# Designing a minibinder for a 3-hydroxyacyl-CoA dehydrogenase domain

How can one small protein satisfy the backbone hydrogen bonds of a strand edge, cover a hydrophobic surface and accommodate a rim of mixed charges? That is the problem posed by this site on a 3-hydroxyacyl-CoA dehydrogenase NAD binding domain-containing protein from Agaricomycetes.

Target sequence: MPPMSIAHGIRSLGVLGAGQMGMGIAMVAAVRAKVPVLIHDRSADQVKKGFSLMEKLLEKDVAKGRLTTEQSKEARDRVSIVSTDVGIKGLRDVDMVVEAVSENLALKQSIFSSFAAELRPDAILATNTSSISITKIAASAIPVNTSAASEEGKNSAGRVVGMYSEPDHL

Starting binder, 73 residues: MEIIIKLWNFVIKGNEEKYMVVTFDEDGNFSLDGNSNIDPSELSSKMFNGAMFLAYLYLEAIWELIEEEEEEE

Predicted starting complex, target first:
Amino acid sequence: MPPMSIAHGIRSLGVLGAGQMGMGIAMVAAVRAKVPVLIHDRSADQVKKGFSLMEKLLEKDVAKGRLTTEQSKEARDRVSIVSTDVGIKGLRDVDMVVEAVSENLALKQSIFSSFAAELRPDAILATNTSSISITKIAASAIPVNTSAASEEGKNSAGRVVGMYSEPDHL
Amino acid sequence: MEIIIKLWNFVIKGNEEKYMVVTFDEDGNFSLDGNSNIDPSELSSKMFNGAMFLAYLYLEAIWELIEEEEEEE
């Protein structure tokens, strides 16, 4: 599917969560948008499983004639791992981060508080959720000493984006 | 398939959540469904374009994952 008409301006993408959705997004971004992708997950084992899944997705597209072996290798080379020791700090320079961890409000709030502390103030902060209030997640993206009613607070919360599909296929 | 993009926009009018319902045709062109409650002038070009990019990534990732799951059978 060609994305030719989308002008996005994203030069680098972070993905937090090496599960199926996170790795699918990373693969598509590397293949279709041809942008560098940084993957982080708290579990080194999950990162290994996630890269195995991404290799399967790439191999499938090569077998179906959608990619050449060379294109598959180029896409794989665009995807890097942020080590578990570095954590979210390793995503500090990305233009957008997609959070694809479990559907747990407290966990997502903690992650978005860390995004507020570590990432560029103008980075787009995305979460994959159909059931969790974006209002609550966006509130967590406001720096601790910043009033939600201030211009800074509004701008900080306003970069939060939620997404999901209807019907939910996964 | 519809991709729902939810946006936070803290406004004086009671923290109303804003959303866009995005669909894609067979050629990859997107459109906003009339059930969207967002005024496009409320978004910067960066946020709008980023949201559309995100919607595309999500859709394509779902298709890749569904296809892979079917082939593992």

The binder pairs its first strand with the target's G162–E166 stretch and lays a helix across the neighbouring surface. Every structure and binding outcome here is computed, not measured. Mutations always refer to the binder, and each mutant is made from, and compared with, the best design so far.

## The strand edge and the helix face

Q: What does I3->L/E17->Y do?

A: Predicted binding is about the same, and the starting design stays. Binder E17 hydrogen-bonds to target S133, I134 and T135, whereas tyrosine simply rests against T135. Binder L3 only grazes target S165, where isoleucine packed. These contacts appear dispensable or compensated here.

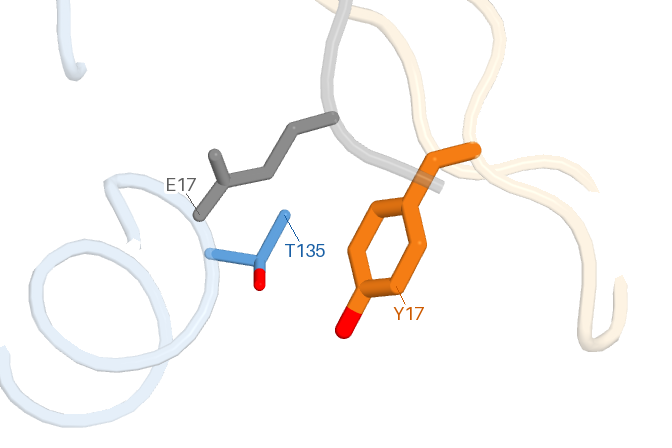
E17->Y beside target T135, with the old binder overlaid on the new pose; in close-ups, old side chains are gray, new ones orange and target residues blue. Throughout, dashed lines are the polar contacts of just the one model drawn; a bond that most other predictions lack is treated as absent in the text.

Q: How does F53->R/E64->S fare?

A: It is predicted to bind far worse. Binder F53 sits among target H8, I10, A33 and M96; arginine touches I6 and I10 instead. Serine at binder 64 gives up a salt bridge to target K60. Putting a charge in a largely nonpolar pocket is the likelier problem, though neither mutation is tested alone.

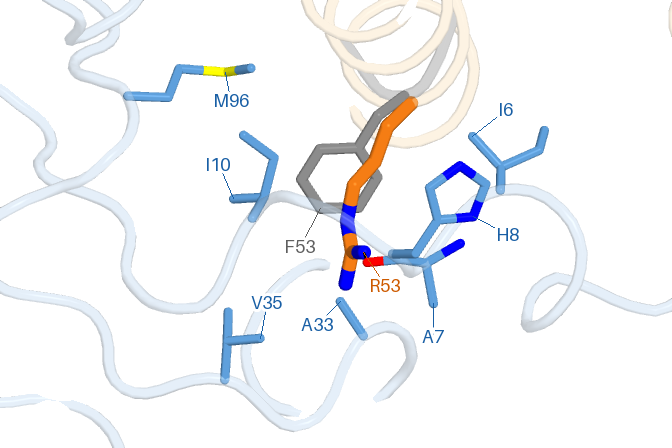
F53->R among target I6, H8, I10, A33 and M96.

Q: What follows from L54->R/A61->V?

A: Predicted binding is far worse. Binder L54 lies against target A126, V161 and M163, and binder A61 against target G24 and I25. The mutant has no reliable pose, so its contacts cannot be read. Burying a charge and crowding a tight spot are both plausible causes.

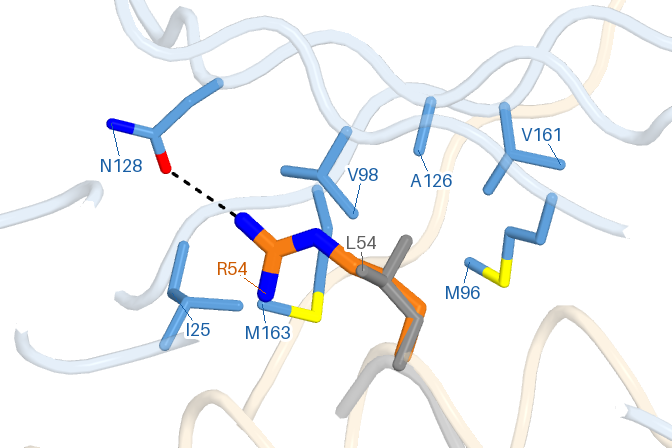
L54->R with target A126, V161 and M163.

Q: What happens with E60->R/E64->R?

A: The prediction hardly moves, so the starting design remains. Binder R60 still packs on target V28 but replaces a salt bridge to target R32 with a like-charge approach. Binder R64 bridges to target D61 instead of K60, while nearing target R66. Gains and losses may cancel.

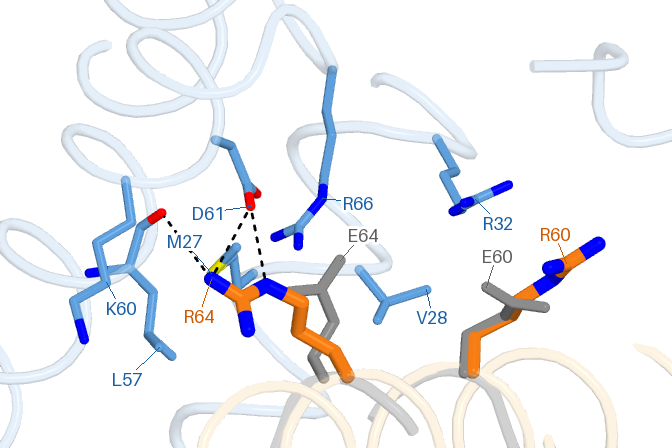
E60->R/E64->R near target V28, R32, K60, D61 and R66.

## The first strand and the helix's far end

Q: What is the effect of K6->R/L65->K?

A: This mutant is predicted to bind worse. Binder K6 pairs its backbone with target G162 and packs on I134 and Y164; arginine makes only glancing contact. On the helix, binder L65 covers target Q20, M21, L57 and L170, while lysine just brushes Q20. Either loss could matter.

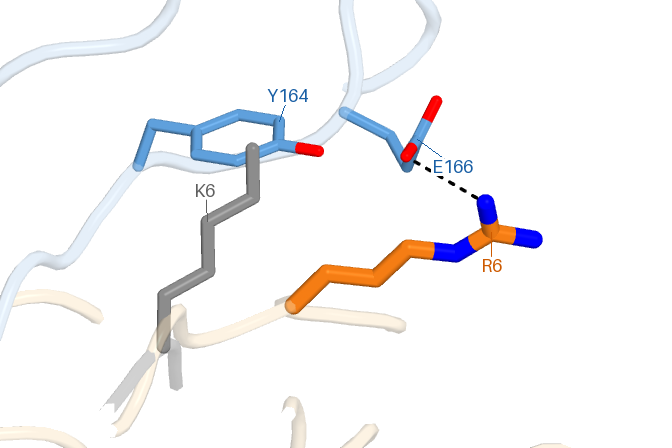
K6->R near target Y164 and E166, with the old binder overlaid on the new pose.

Q: How does D27->M/A61->F compare?

A: Binding is expected to be worse. Binder loop position 27 scarcely meets target P2 with either residue. Binder F61 adds target M21 to alanine's contacts, but binder E64 loses target M27 and K60, and binder L65 loses target Q20. The ring may wedge the helix away.

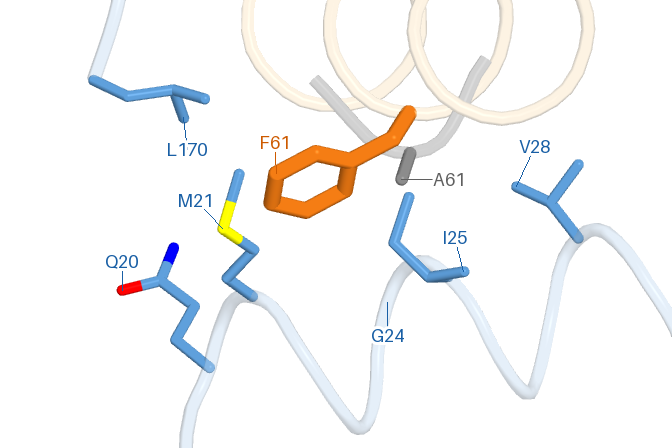
A61->F against target M21, G24 and I25.

Q: What about L54->V/E60->H?

A: Predicted binding is essentially unchanged, and the mutant is set aside. Binder V54 keeps only target M163 of leucine's partners. Binder H60 packs on target V28 and R32 without a salt bridge, and binder Y56 gains a hydrogen bond to R32. A somewhat smaller hydrophobic residue seems tolerable at 54.

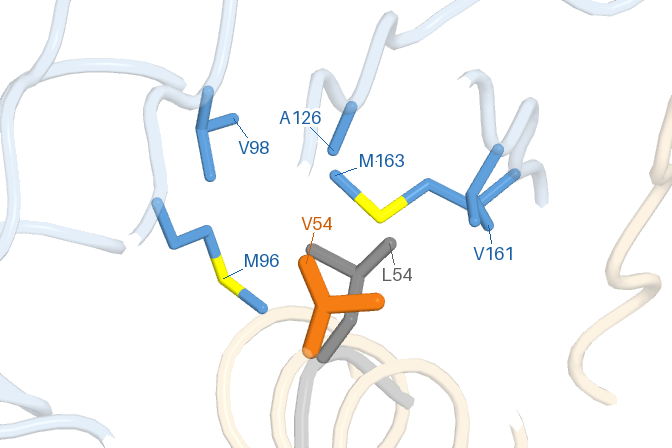
L54->V facing target A126, V161 and M163.

Q: Where does G28->I/E67->W lead?

A: It is predicted to bind worse. Binder I28, on the third strand, gains packing on target M1 and P2. However, binder E67 forms salt bridges with target K60, K64 and R66, and tryptophan hardly reaches K60. Losing those bridges, or glycine's backbone freedom, could be responsible.

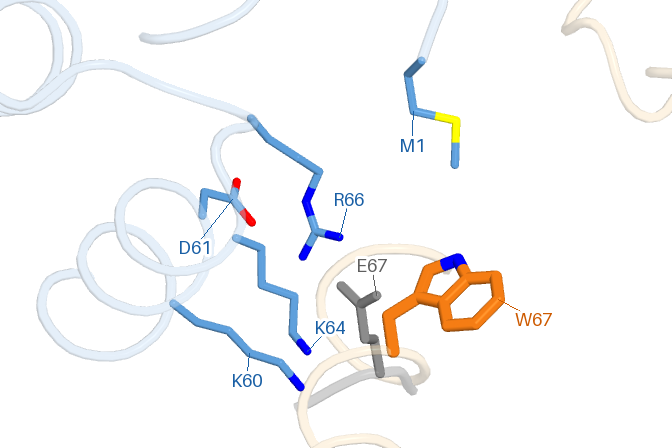
E67->W near target K60, K64 and R66.

## The sheet and the charged rim

Q: What does K6->R/N9->L do?

A: It is predicted to bind better and becomes the best design so far. Binder N9 has no steady contact, but leucine packs on target V161 and M163. The strand also slides by four residues: binder R6 pairs its backbone with target E166 instead of G162, W8 pairs with target Y164, and F10 takes over at target G162.

Leucine may anchor this new register on the hydrophobic surface. K6->R also appeared in a poorer mutant, but N9->L is never tested alone, so credit belongs to the pair.

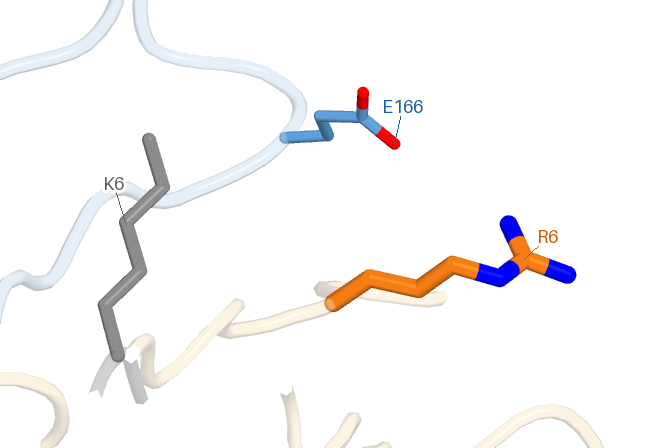
K6->R beside target E166, with the old binder overlaid on the new pose.

Q: How does E60->Y/E67->K fare?

A: Predicted binding stays level, and neither mutation is kept. Binder Y60 packs on target M1, V28 and R32. Binder K67 loses glutamate's salt bridges and approaches target R32 and R66, while binder E68 picks up target K60. That compensation may help; an acid at 67 does not seem essential.

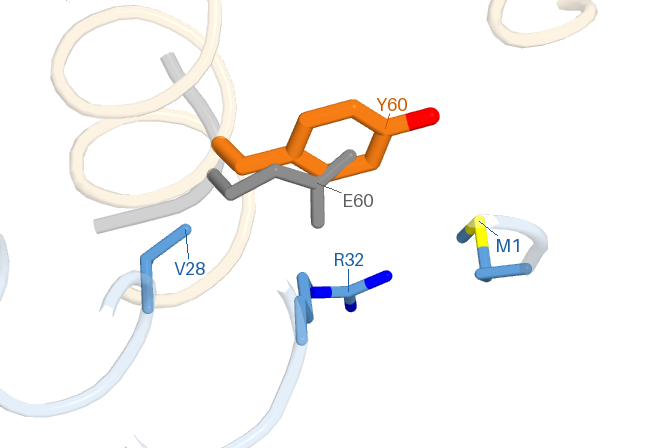
E60->Y against target M1, V28 and R32.

Q: What comes of K46->I/I62->E?

A: The mutant is predicted to bind worse. Binder K46 makes a salt bridge and a hydrogen bond with target D122, and isoleucine can make neither. Binder E62 packs on target M21, which isoleucine only skimmed, placing a charge against a nonpolar side chain. Both changes could cost something.

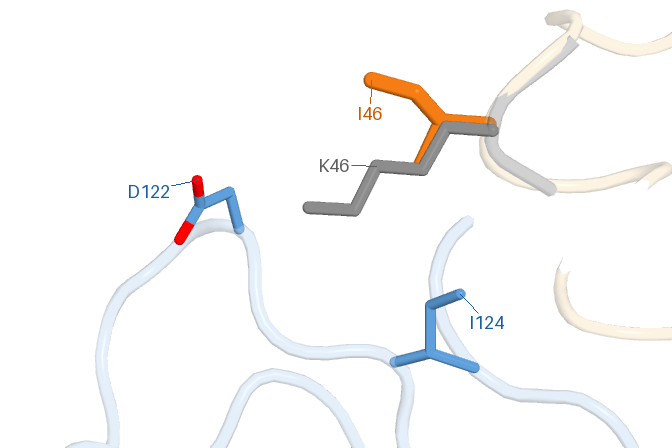
K46->I near target D122 and I124.

Q: What happens with E17->I/L32->V?

A: Computed binding is worse. Binder I17 loses glutamate's hydrogen bond to target T135, and binder position 32 has no steady contact before or after. The first strand shifts again, with binder R6 pairing to target Y164. Since tyrosine at 17 was tolerated earlier, this slip may matter more than the hydrogen bond; the contacts do not reveal its cause.

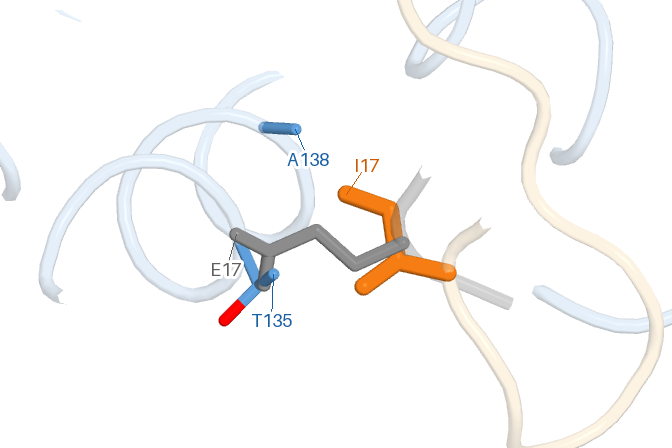
E17->I near target T135 and A138, with the old binder overlaid on the new pose.

## Along the helix

Q: What is the effect of F10->N/L57->W?

A: It is predicted to bind worse. Binder N10 retains phenylalanine's contacts with target I134 and G162. Binder W57 leaves target I25 and reaches L13, A33 and M96, while binder F53 loses target I10, A33 and M96. Tryptophan seems to displace its neighbour, although the more polar residue at 10 may contribute.

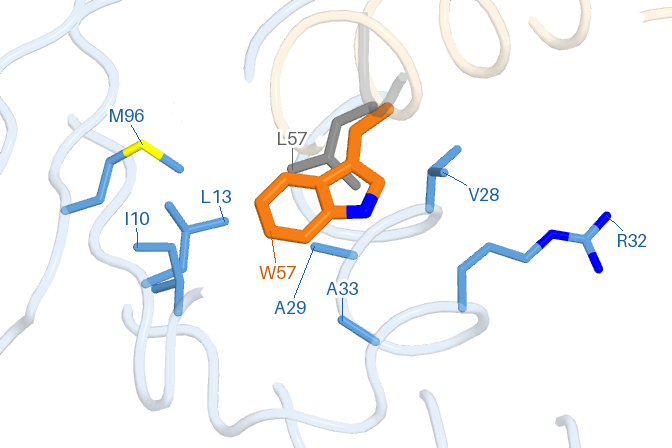
L57->W among target L13, V28, A29, A33 and M96.

Q: How does L54->A/A61->V compare?

A: Worse binding is predicted. Binder A54 keeps target M96 and M163 but loses A126 and V161. Binder V61 adds target M21, while binder E64 loses target M27, as it did with phenylalanine at 61. The helix may be underfilled at one position and crowded at the other.

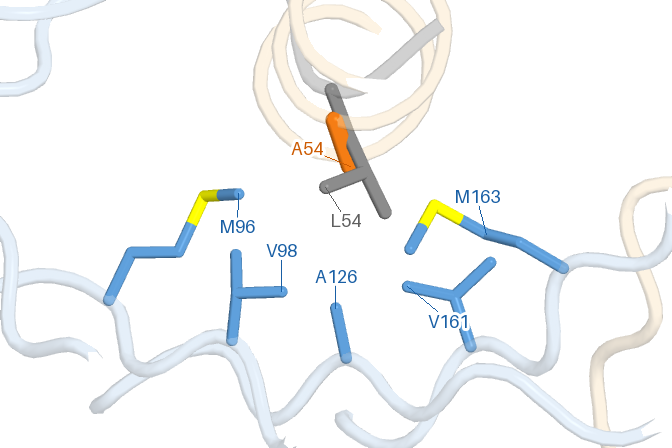
L54->A facing target M96, A126, V161 and M163.

Q: What does E60->R/E64->R do in the K6->R/N9->L background?

A: Here the pair is predicted to bind better, and it is carried forward. Binder R60 packs on target M1, V28 and R32, despite sharing R32's charge. Binder R64 packs on target L57 and bridges to D61, which glutamate would repel. Binder E17 also regains a hydrogen bond to target S133. The local contacts resemble those of the earlier, neutral attempt, so they do not fully explain the gain.

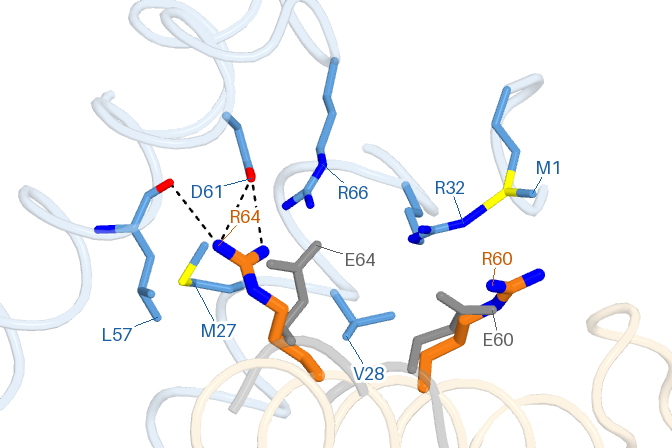
E60->R/E64->R near target M1, V28, R32, L57 and D61.

Q: What follows from M47->H/Y58->R?

A: Binding is predicted to be far worse. Binder H47 gives up methionine's packing on target I124 and hydrogen-bonds to the target G158 backbone. Binder R58 keeps tyrosine's hydrogen bond to target N128 but loses packing on N128 and S165. Binder R6 also loses its pairing with target E166. More polar residues probably suit this surface poorly, though their effects cannot be separated.

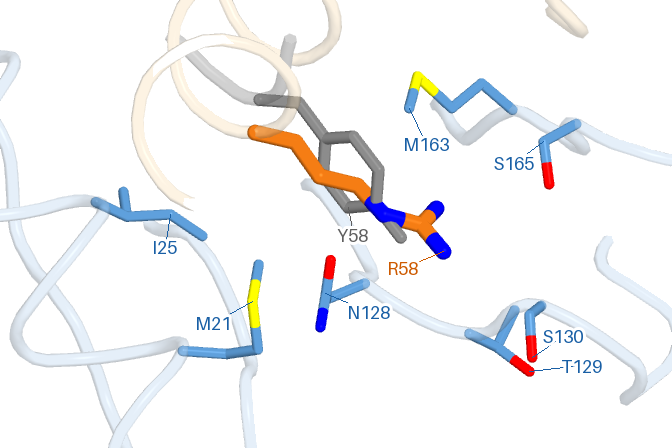
Y58->R among target M21, N128, M163 and S165.

## The whole interface

The best design overall carries K6->R/N9->L/E60->R/E64->R. It is predicted to bind better than the start, with a confidently modelled interface.

Final binder: MEIIIRLWLFVIKGNEEKYMVVTFDEDGNFSLDGNSNIDPSELSSKMFNGAMFLAYLYLRAIWRLIEEEEEEE

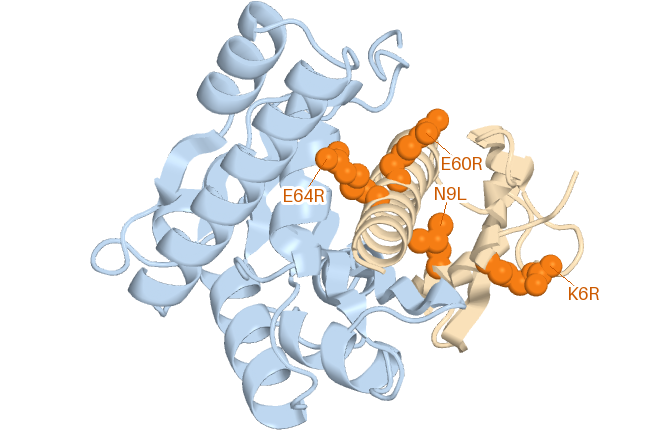
The final complex, with the target pale blue, the binder pale orange and side chains that differ from the start as orange spheres.

## What this target wants

The predictions favor a strand paired through binder R6, W8 and F10 with target E166, Y164 and G162, with hydrophobic L9 against target V161.

On the binder helix, they favor aromatic F53 and Y58, medium hydrophobic residues at 47, 54, 57 and 65, and small A61 against target G24. At the rim, they favor binder K46 beside target D122 and, with the shifted strand, binder R60 and R64 together, the latter facing target D61. Acidic binder E68 and E71 meet the target's basic patch around K60.

They argue against charge at binder 53, 54, 58, 62 or 65, extra bulk at 57 or 61, and trimming 54 to alanine. Because all the mutations came in pairs, each single-position preference remains an inference.